An arginine stands out on this target. It sits on a helix, in a patch that also offers greasy side chains, a second arginine and exposed backbone, and the binder already answers it with an acid. The target is a GAF domain-containing protein from Phyllobacteriaceae; GAF domains are widespread sensory modules. The binder is a nanobody. Every structure and outcome here is computed, and nothing has been tested by a binding measurement.

Target sequence: MTMKLSGHDVDLDEPATVYEDRFTPGLFFSHLSQAIRYVACIPIGKQSGSVSIVSQSGLQFGVAEINVLHDHLLRSRAAKANPTAF

Starting nanobody: EVQLVESGGGLVRAGGSLRLSCAASLRDPDDIILLMGWFRQDPGKEREFVAAIILIVSRTSYPDSVKGRFTISKDNARNAVYLQMNNLKPEDTAVYYCAVLPGARLRAEDVEYWGQGTQVTVSS

Co-folded model of the target and the binder:
């Protein structure tokens, strides 16, 4: 699945790595969509101010881009779980 | 799609302990569960957050009302989470629900999947 963000084609299925901050080793995900969902969980028990995702294709995503992509994923997952909910 | 099955509820005297279990099953083998938690509900009230855990990193969160008494944990081998409830009080009487959440906003209206619930009753 791809979508446009800031003039780039974004492949939500490619691998990606989350960096919670510059002191935490990167956490690998098989799909960028999973990495985006994980970032939305990070504030549980931790302040997240410098989080980033780096995709296998070399795109970097900060908090603003991650929030936009996460809102898209929430609508996508909600529609799939309950197709008549709209 | 995720199915959640709770167990371990029952009747216990005040000061006692119970351990709730929640088994999760995924229909899509490429999907993952990132965040699970527990909510509870008194009759006529909204469901209230009790505990959450980020499964990959085992990071937890609790409201002040249960902090220090309840512990959420996971079992990697079984794709399951547990709620250990110690020093139970009559106020803890409720139906307890396992939940899957999309992010750190730990509110009932944001829950993606609910279990069927298990009754916990704490008698004086």
């Amino acid at each position: 699945m791809t979508m446009k963000l800031s003039g780039h084609d974004v492949d939500l299925d490619e691998p990606a790595t989350v960096y919670e901050d510059r002191f935490t080793p990167g956490l690998f995900f098989s799909h960028l969509s999973q990495a985006i969902r994980y970032v939305a969980c990070i504030p549980i028990g931790k302040q997240s101010g410098s989080v980033s995702i780096v995709s296998q294709s070399g795109l970097q995503f900060g908090v603003a881009e991650i929030n936009v992509l996460h809102d898209h994923l929430l609508r996508s997952r909600a529609a799939k779980a309950n197709p008549t909910a709209f | 799609e995720v199915q959640l099955v709770e167990s371990g509820g029952g009747l216990v005297r005040a000061g006692g302990s119970l351990r709730l279990s929640c088994a999760a099953s995924l229909r899509d083998p490429d999907d993952i569960i990132l965040l699970m938690g527990w909510f509870r509900q008194d009759p006529g009230k909204e469901r209230e957050f009790v505990a959450a855990i980020i499964l990959i990193v085992s990071r937890t969160s609790y409201p002040d009302s249960v902090k220090g008494r309840f512990t959420i944990s996971k079992d990697n081998a079984r794709n399951a989470v547990y709620l250990q409830m110690n020093n139970l009080k009559p106020e803890d009487t409720a139906v307890y629900y396992c939940a899957v959440l999309p992010g750190a906003r730990l509110r009932a209206e944001d829950v993606e999947y609910w279990g069927q619930g298990t009754q916990v009753t704490v008698s004086s």

Residues are numbered sequentially along each chain. That arginine is target R37, and the second is target R77. In the starting model, binder D31 (CDR1) forms salt bridges with both, and E112 (CDR3) forms one with R77. I32, L34 and L35 (CDR1) meet the helix around Q34, R37, Y38 and C41. I54 and I56 (CDR2) cover nonpolar target surface, while R59 pairs with target E20. P102 and A104 (CDR3) make backbone hydrogen bonds to H70 and A40. The starting design is the first parent; a candidate that ranks better replaces it.

## Candidate 1: I32W/P102R

What happens when CDR1 gains a tryptophan and CDR3 an arginine?

Prediction: I32W/P102R ranks far worse, so the parent stays. I32 had touched Q34 and bonded to R37 through its backbone; P102 had bonded to H70 likewise and touched L74. Neither new side chain is placed reliably, so the contacts cannot explain the drop. Both substitutions add bulk, which may fit poorly.

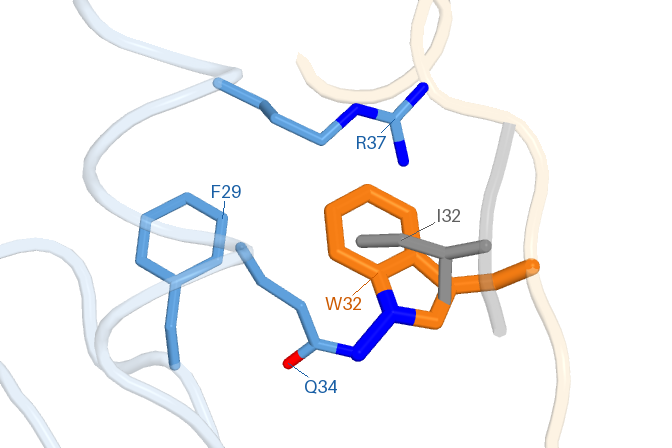
I32W, with the old side chain in gray, the new one in orange and target residues F29, Q34 and R37 in blue. Here and below, any dashes link polar atoms that lie close in one sampled model; the discussion ignores those that don't recur across predictions.

## Candidate 2: I56R

Can a charged residue replace CDR2's I56 beside target L27 and F29?

Prediction: I56R ranks better and becomes the parent. R56 still lies against L27 and F29, and its side chain adds a hydrogen bond to the backbone of F28. D30 loses its backbone bond to Q34. The likely benefit is that arginine can hydrogen-bond where isoleucine cannot.

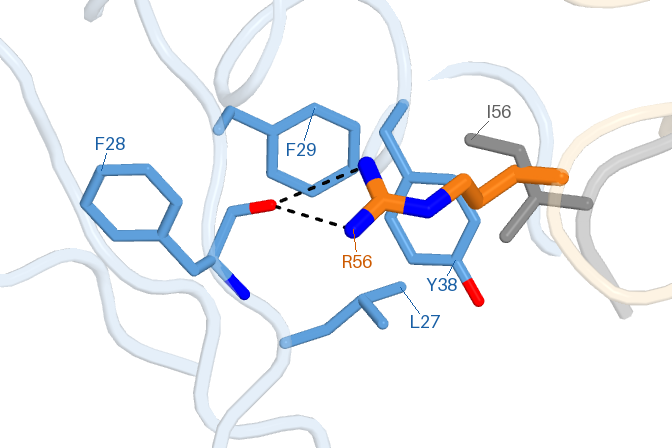
I56R beside target residues L27, F28, F29 and Y38.

## Candidate 3: L34Y/V57L

Does the interface accept a larger L34Y in CDR1 together with V57L in CDR2?

Prediction: L34Y/V57L is predicted to bind far more weakly, and the parent is kept. L34 had rested on R37 and Y38, while V57 made only slight contact with L27 and Y38. The new side chains have no dependable placement. Added size is a possible cause, but the two effects cannot be separated.

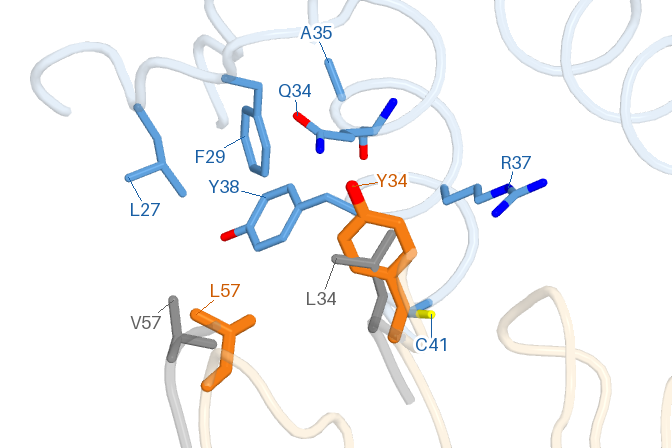
L34Y and V57L, with target residues including L27, R37, Y38 and C41.

## Candidate 4: I33L/V57P

How does the parent respond to I33L in CDR1 and V57P in CDR2, both at positions with little target contact?

Prediction: I33L/V57P ranks far worse and is not carried forward. I33 had no lasting target contact, and V57 only grazed L27 and Y38, so lost contacts say little. Proline's rigidity may disturb CDR2, though the blame could lie with either substitution.

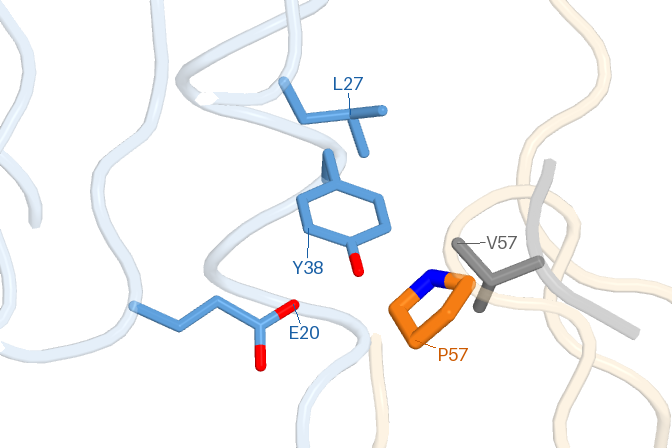
V57P laid onto the earlier design's pose, near target residues E20, L27 and Y38.

## Candidate 5: L34I/G103H

What if L34 changes shape and CDR3's G103 gains a side chain?

Prediction: L34I/G103H ranks better and is the new parent. I34 keeps R37 and Y38 and adds C41. H103 lies against A40 and H70, where glycine had only slight contact with A40 and C41. P102 now bonds to H70 through its backbone, although A104 lets go of P43. The extra side-chain surface at 103 may help, but the pair shares the credit.

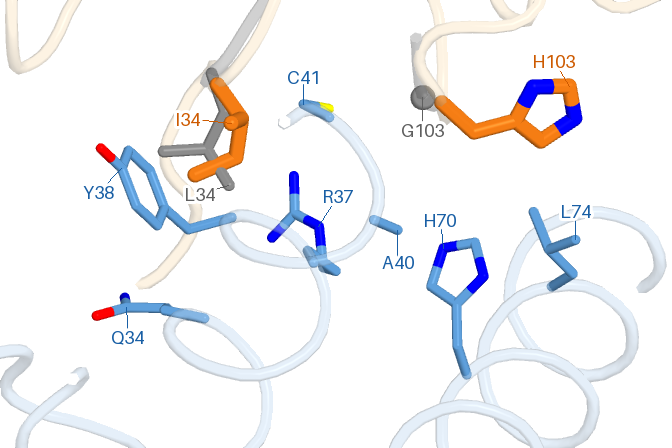
L34I and G103H, with target residues including R37, C41, A40 and H70.

## Candidate 6: L35K/P102T

Can polar residues replace L35 in CDR1 and P102 in CDR3?

Prediction: L35K/P102T is predicted to bind more tightly and becomes the parent. K35 still touches C41 and its side chain now hydrogen-bonds to that residue's backbone. T102 retains P102's backbone bond to H70 and its contact with L74. Nearby, I54 trades C41 for I42, H103 loses A40 and A104 loses C41. Lysine's polar end plausibly contributes, but neither substitution is isolated.

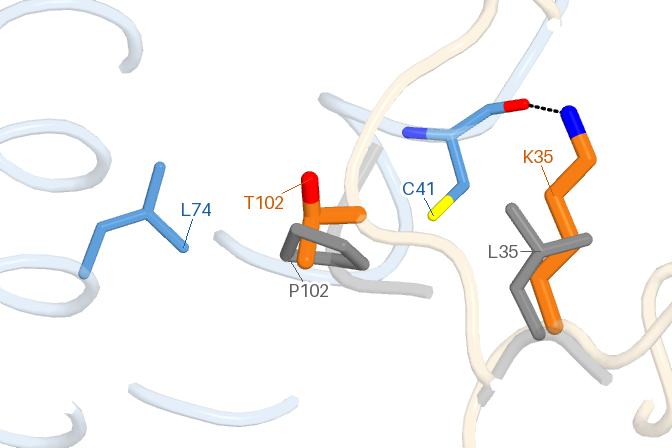
L35K and P102T beside target residues C41 and L74.

## Candidate 7: D30S

Does removing the negative charge of D30, at the edge of CDR1, matter?

Prediction: D30S ranks about level with the parent, which stays. D30 made only light contact with H31 and Q34, and S30 keeps a light touch on Q34. With so little contact to lose, a small effect is unsurprising.

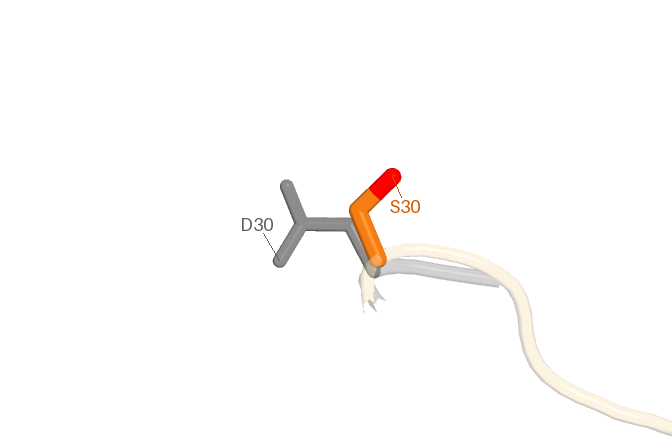
D30S, with no target residue close enough to be drawn.

## Candidate 8: R56I/T102G

What follows if CDR2 returns to isoleucine at 56 while CDR3 loses its T102 side chain?

Prediction: R56I/T102G ranks far worse, leaving the parent in place. I56 touches L27 and Y38 but gives up the bond to F28's backbone. G102 loses the backbone bond to H70 and its hold on L74, and H103 also leaves H70. I54 regains C41. Glycine's lack of a side chain may be part of the problem, but the pair does not settle it.

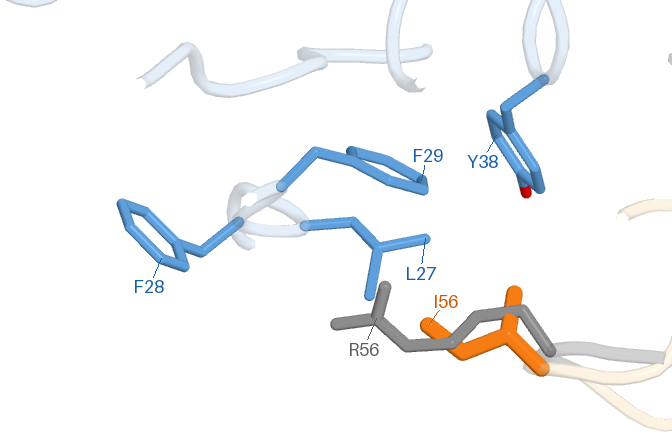
R56I beside target residues L27, F28, F29 and Y38.

## Candidate 9: I32Q/H103S

Will CDR1 tolerate a polar I32Q when CDR3's H103 also shrinks to serine?

Prediction: I32Q/H103S is predicted to bind far more weakly; the parent holds. Q32 keeps both the contact with Q34 and the backbone bond to R37, whereas S103 loses H70 and only skims A40 and C41. One possible cost is the loss of isoleucine's nonpolar surface, which the listed contacts would not reveal.

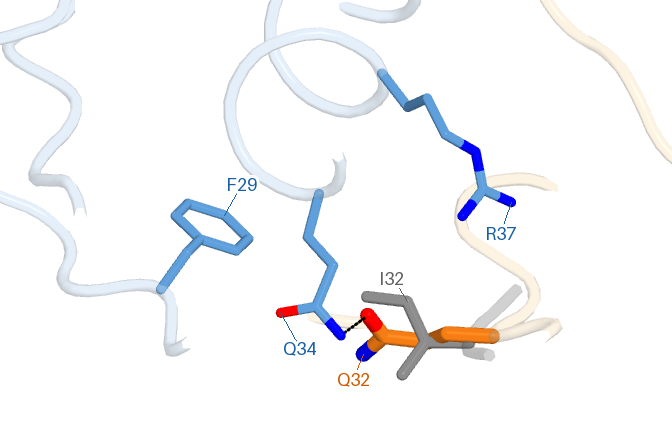
I32Q beside target residues F29, Q34 and R37.

## Candidate 10: T102G/A104P

Can a larger A104P make up for a bare glycine at 102, both in CDR3?

Prediction: T102G/A104P ranks far worse, and the parent remains. P104 spreads over A40, C41, I42 and P43 but loses the backbone bond to A40. G102 loses its backbone bond to H70 and its contact with L74, and H103 leaves H70. The missing hydrogen bonds may outweigh the added nonpolar contact.

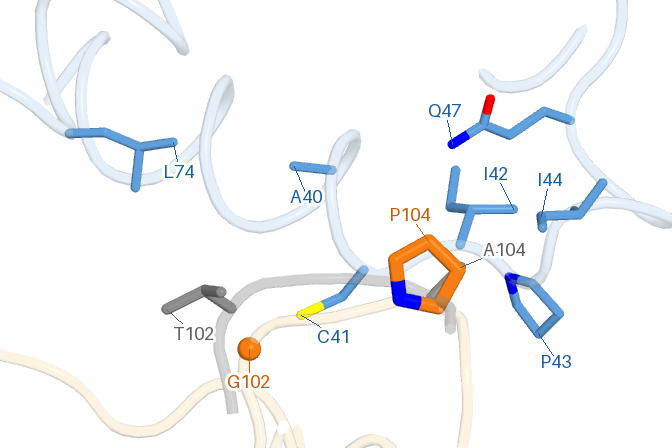
T102G and A104P, with target residues including A40, P43, I44 and L74.

## Candidate 11: R59L

What does CDR2 lose when R59, the partner of target E20, becomes leucine?

Prediction: R59L ranks about the same, so the parent is unchanged. The salt bridge to E20 disappears, while L59 keeps P43 and reaches K46. I54 swaps I42 for C41, and V57 now touches Y38. Nonpolar contact may offset the lost charge pair.

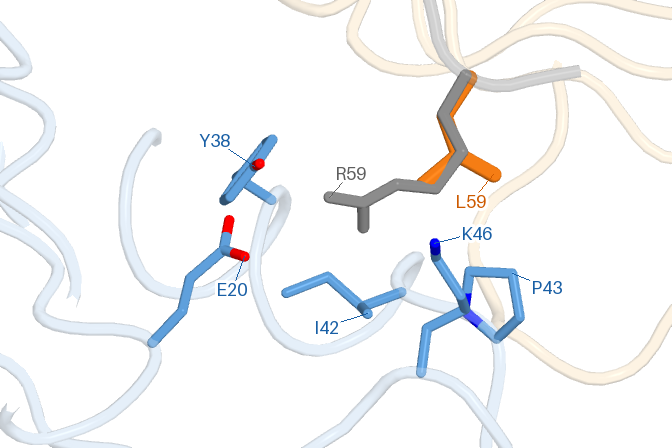
R59L beside target residues E20, Y38, I42, P43 and K46.

## Candidate 12: D31L/R56I

How much depends on D31, the acid facing both target arginines, when R56I is made as well?

Prediction: D31L/R56I ranks far worse, and the parent stays. L31 loses both salt bridges and keeps only slight contact with R37 and R77. I56 gives up F28's backbone but touches L27, F29 and Y38. A leucine cannot balance two positive charges, which probably weighs heavily, though D31L is not tested alone.

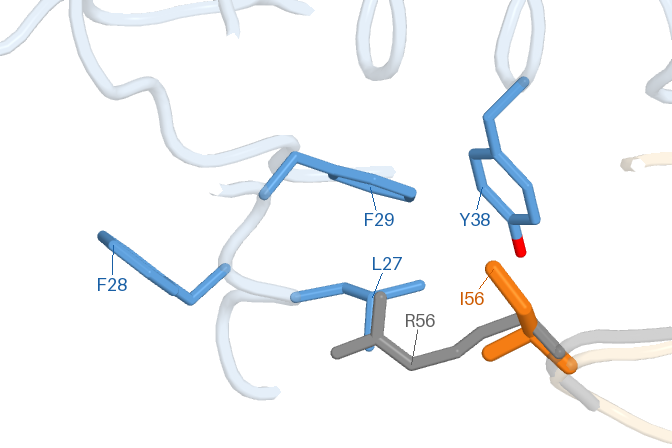
R56I beside target residues L27, F28, F29 and Y38.

## Candidate 13: I32Y/E112R

Would I32Y in CDR1 and a reversed charge, E112R, in CDR3 suit this arginine-rich patch?

Prediction: I32Y/E112R is predicted to bind far more weakly and is dropped. Y32 gains side-chain hydrogen bonds to Q34's backbone and to R37. R112, however, sits near R77 with the same charge, D31 loses its salt bridge to R37, and T102 loses its backbone bond to H70. Repulsion at R77 is a likely contributor.

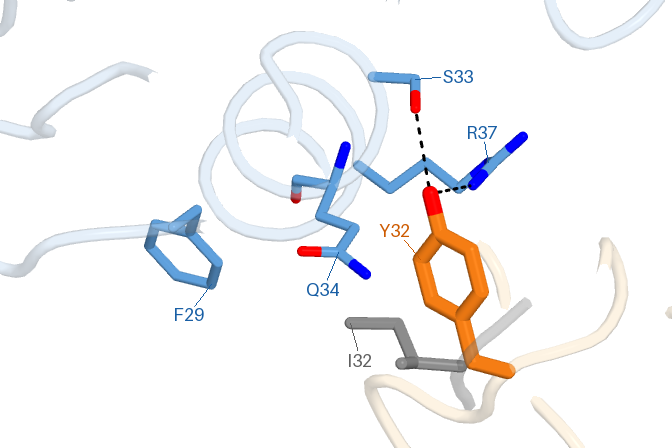
I32Y beside target residues F29, S33, Q34 and R37.

## Candidate 14: R56I/Y113T

Does R56I matter when its partner is Y113T, at a CDR3 position without lasting target contact?

Prediction: R56I/Y113T ranks on a par with the parent, which is retained. I56 loses the bond to F28's backbone but touches L27 and Y38, and V57 gains Y38. Nonpolar contact may compensate here. It also suggests that R56I alone does not explain the heavy losses of candidates 8 and 12.

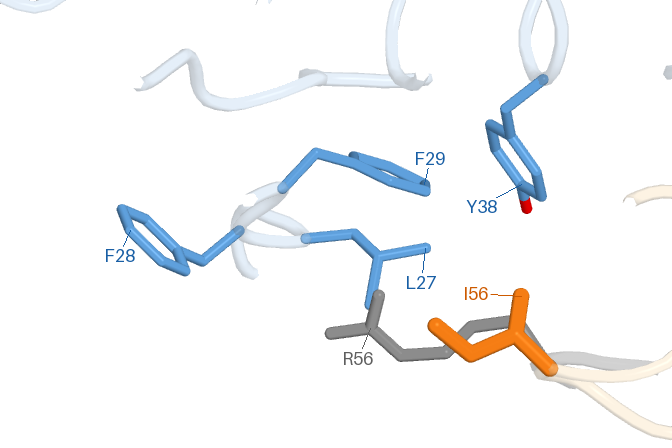
R56I beside target residues L27, F28, F29 and Y38.

## Candidate 15: R59W/E112P

Can an aromatic R59W in CDR2 offset E112P in CDR3?

Prediction: R59W/E112P ranks worse, and the parent is kept. W59 covers I42, P43 and K46 without the E20 salt bridge. P112 has only slight contact with R77, and D31 loses its salt bridge there too. Since R59L is tolerated, the lost negative charge near R77 is the likelier cause.

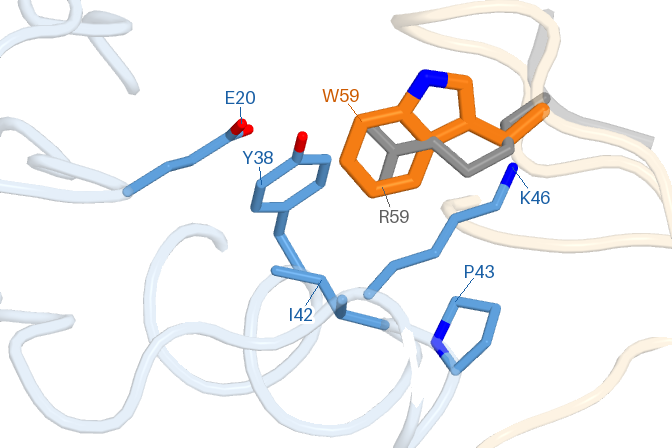
R59W beside target residues E20, Y38, I42, P43 and K46.

## Candidate 16: R59E

What if the charge at CDR2 position 59 is reversed?

Prediction: R59E ranks about equal to the parent, which stays. E59 gives up E20 but forms a salt bridge with K46 and still touches P43. H103 loses H70, and I54 exchanges I42 for C41. One charge pair probably stands in for another.

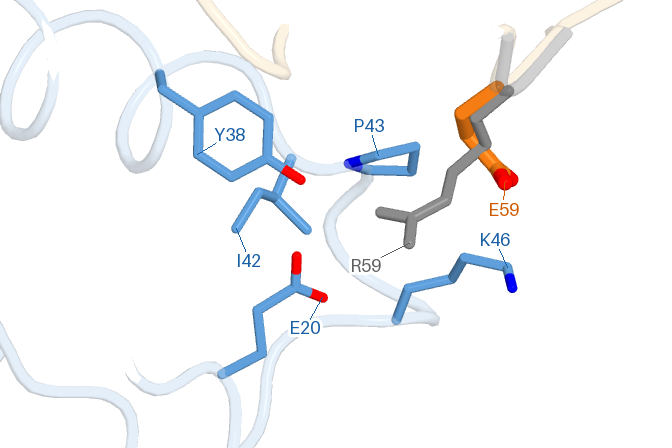
R59E beside target residues E20, Y38, I42, P43 and K46.

## Candidate 17: I32T/I54R

Can the isoleucines at 32 in CDR1 and 54 in CDR2 both become polar?

Prediction: I32T/I54R ranks far worse, and the parent remains. I32 had held Q34 and R37, and I54 had covered Y38 and I42. The new side chains cannot be placed with confidence. Losing nonpolar surface at both sites is a plausible cause, but their shares are unknown.

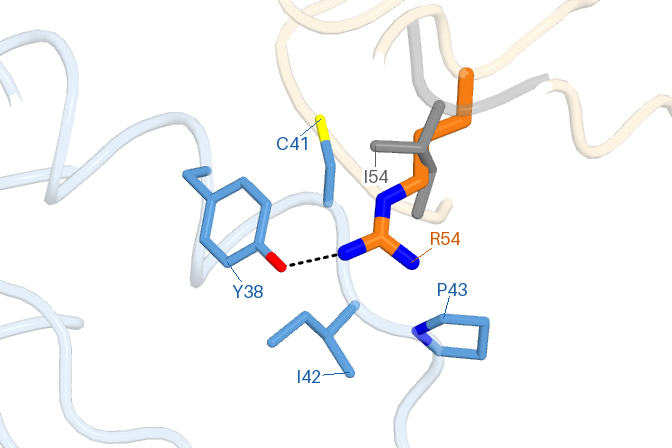
I54R beside target residues Y38, C41, I42 and P43.

## Candidate 18: I34L/A104G

Does the interface notice I34L in CDR1 combined with A104G in CDR3?

Prediction: I34L/A104G is practically even with the parent, so nothing changes. L34 keeps R37 and Y38 but loses C41, while I54 picks up C41. G104 retains the backbone bond to A40 without touching P43. Keeping that bond and a similar-sized nonpolar residue at 34 may explain the small effect.

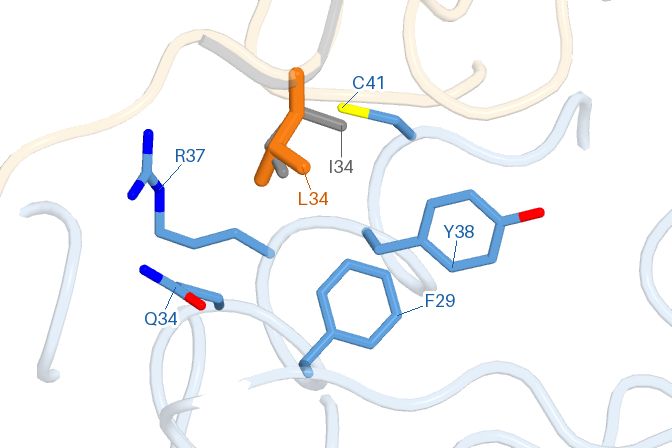
I34L beside target residues F29, Q34, R37, Y38 and C41.

## Candidate 19: I34V

Is a slightly smaller side chain enough at CDR1 position 34?

Prediction: I34V ranks worse, and the parent stays. V34 still touches R37, Y38 and C41, yet D31 loses its salt bridge to R37 and I32 its backbone bond there. Valine's smaller size may leave the neighboring contacts less well supported.

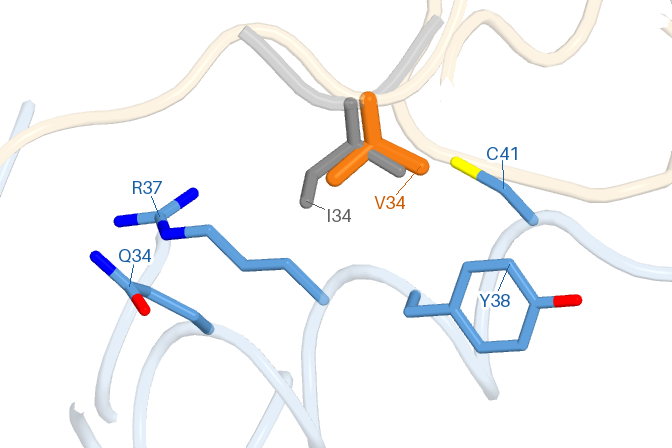
I34V beside target residues Q34, R37, Y38 and C41.

## What this target wants

The overall best is the parent established by L35K/P102T, which also carries I56R and L34I/G103H. It ranks far better than the starting design.

Final nanobody: EVQLVESGGGLVRAGGSLRLSCAASLRDPDDIIIKMGWFRQDPGKEREFVAAIILRVSRTSYPDSVKGRFTISKDNARNAVYLQMNNLKPEDTAVYYCAVLTHARLRAEDVEYWGQGTQVTVSS

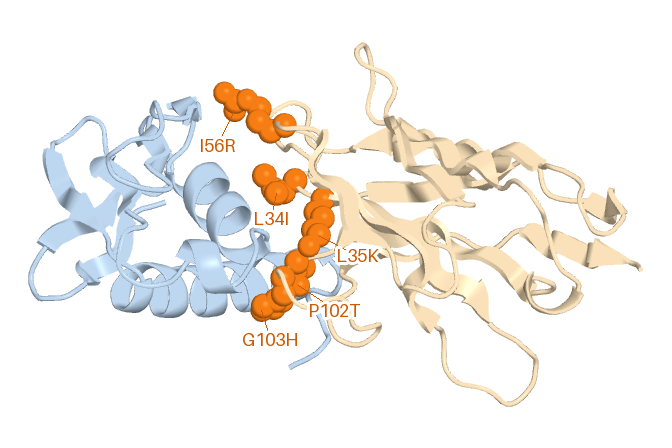
The whole final complex, target pale blue and binder pale orange, with the side chains that differ from the start as orange spheres.

The predictions favor acids facing the target's arginines: D31 toward R37 and R77, and E112 toward R77. Every candidate that removes either acid ranks lower, though always with a second substitution. At 34 they favor isoleucine or leucine; valine alone costs affinity in the model, and tyrosine appears only in a failed pair. Position 32 is best left as isoleucine, since tryptophan, glutamine, tyrosine and threonine all rank far worse, each in company.

In CDR3, the predictions favor threonine at 102, with its backbone bond to H70 and contact with L74; both pairs containing glycine there fall sharply. At 104, a small residue that keeps the backbone bond to A40 looks sufficient. H103 and K35 arrived in improved pairs, so their separate value is uncertain.

CDR2 is more forgiving. Position 59 accepts arginine, leucine or glutamate, and 56 works with arginine or, less certainly, isoleucine. I54 should probably stay nonpolar, and V57 is best left alone. Above all, the predictions advise against placing positive charge near R77 or giving up the acids that face it.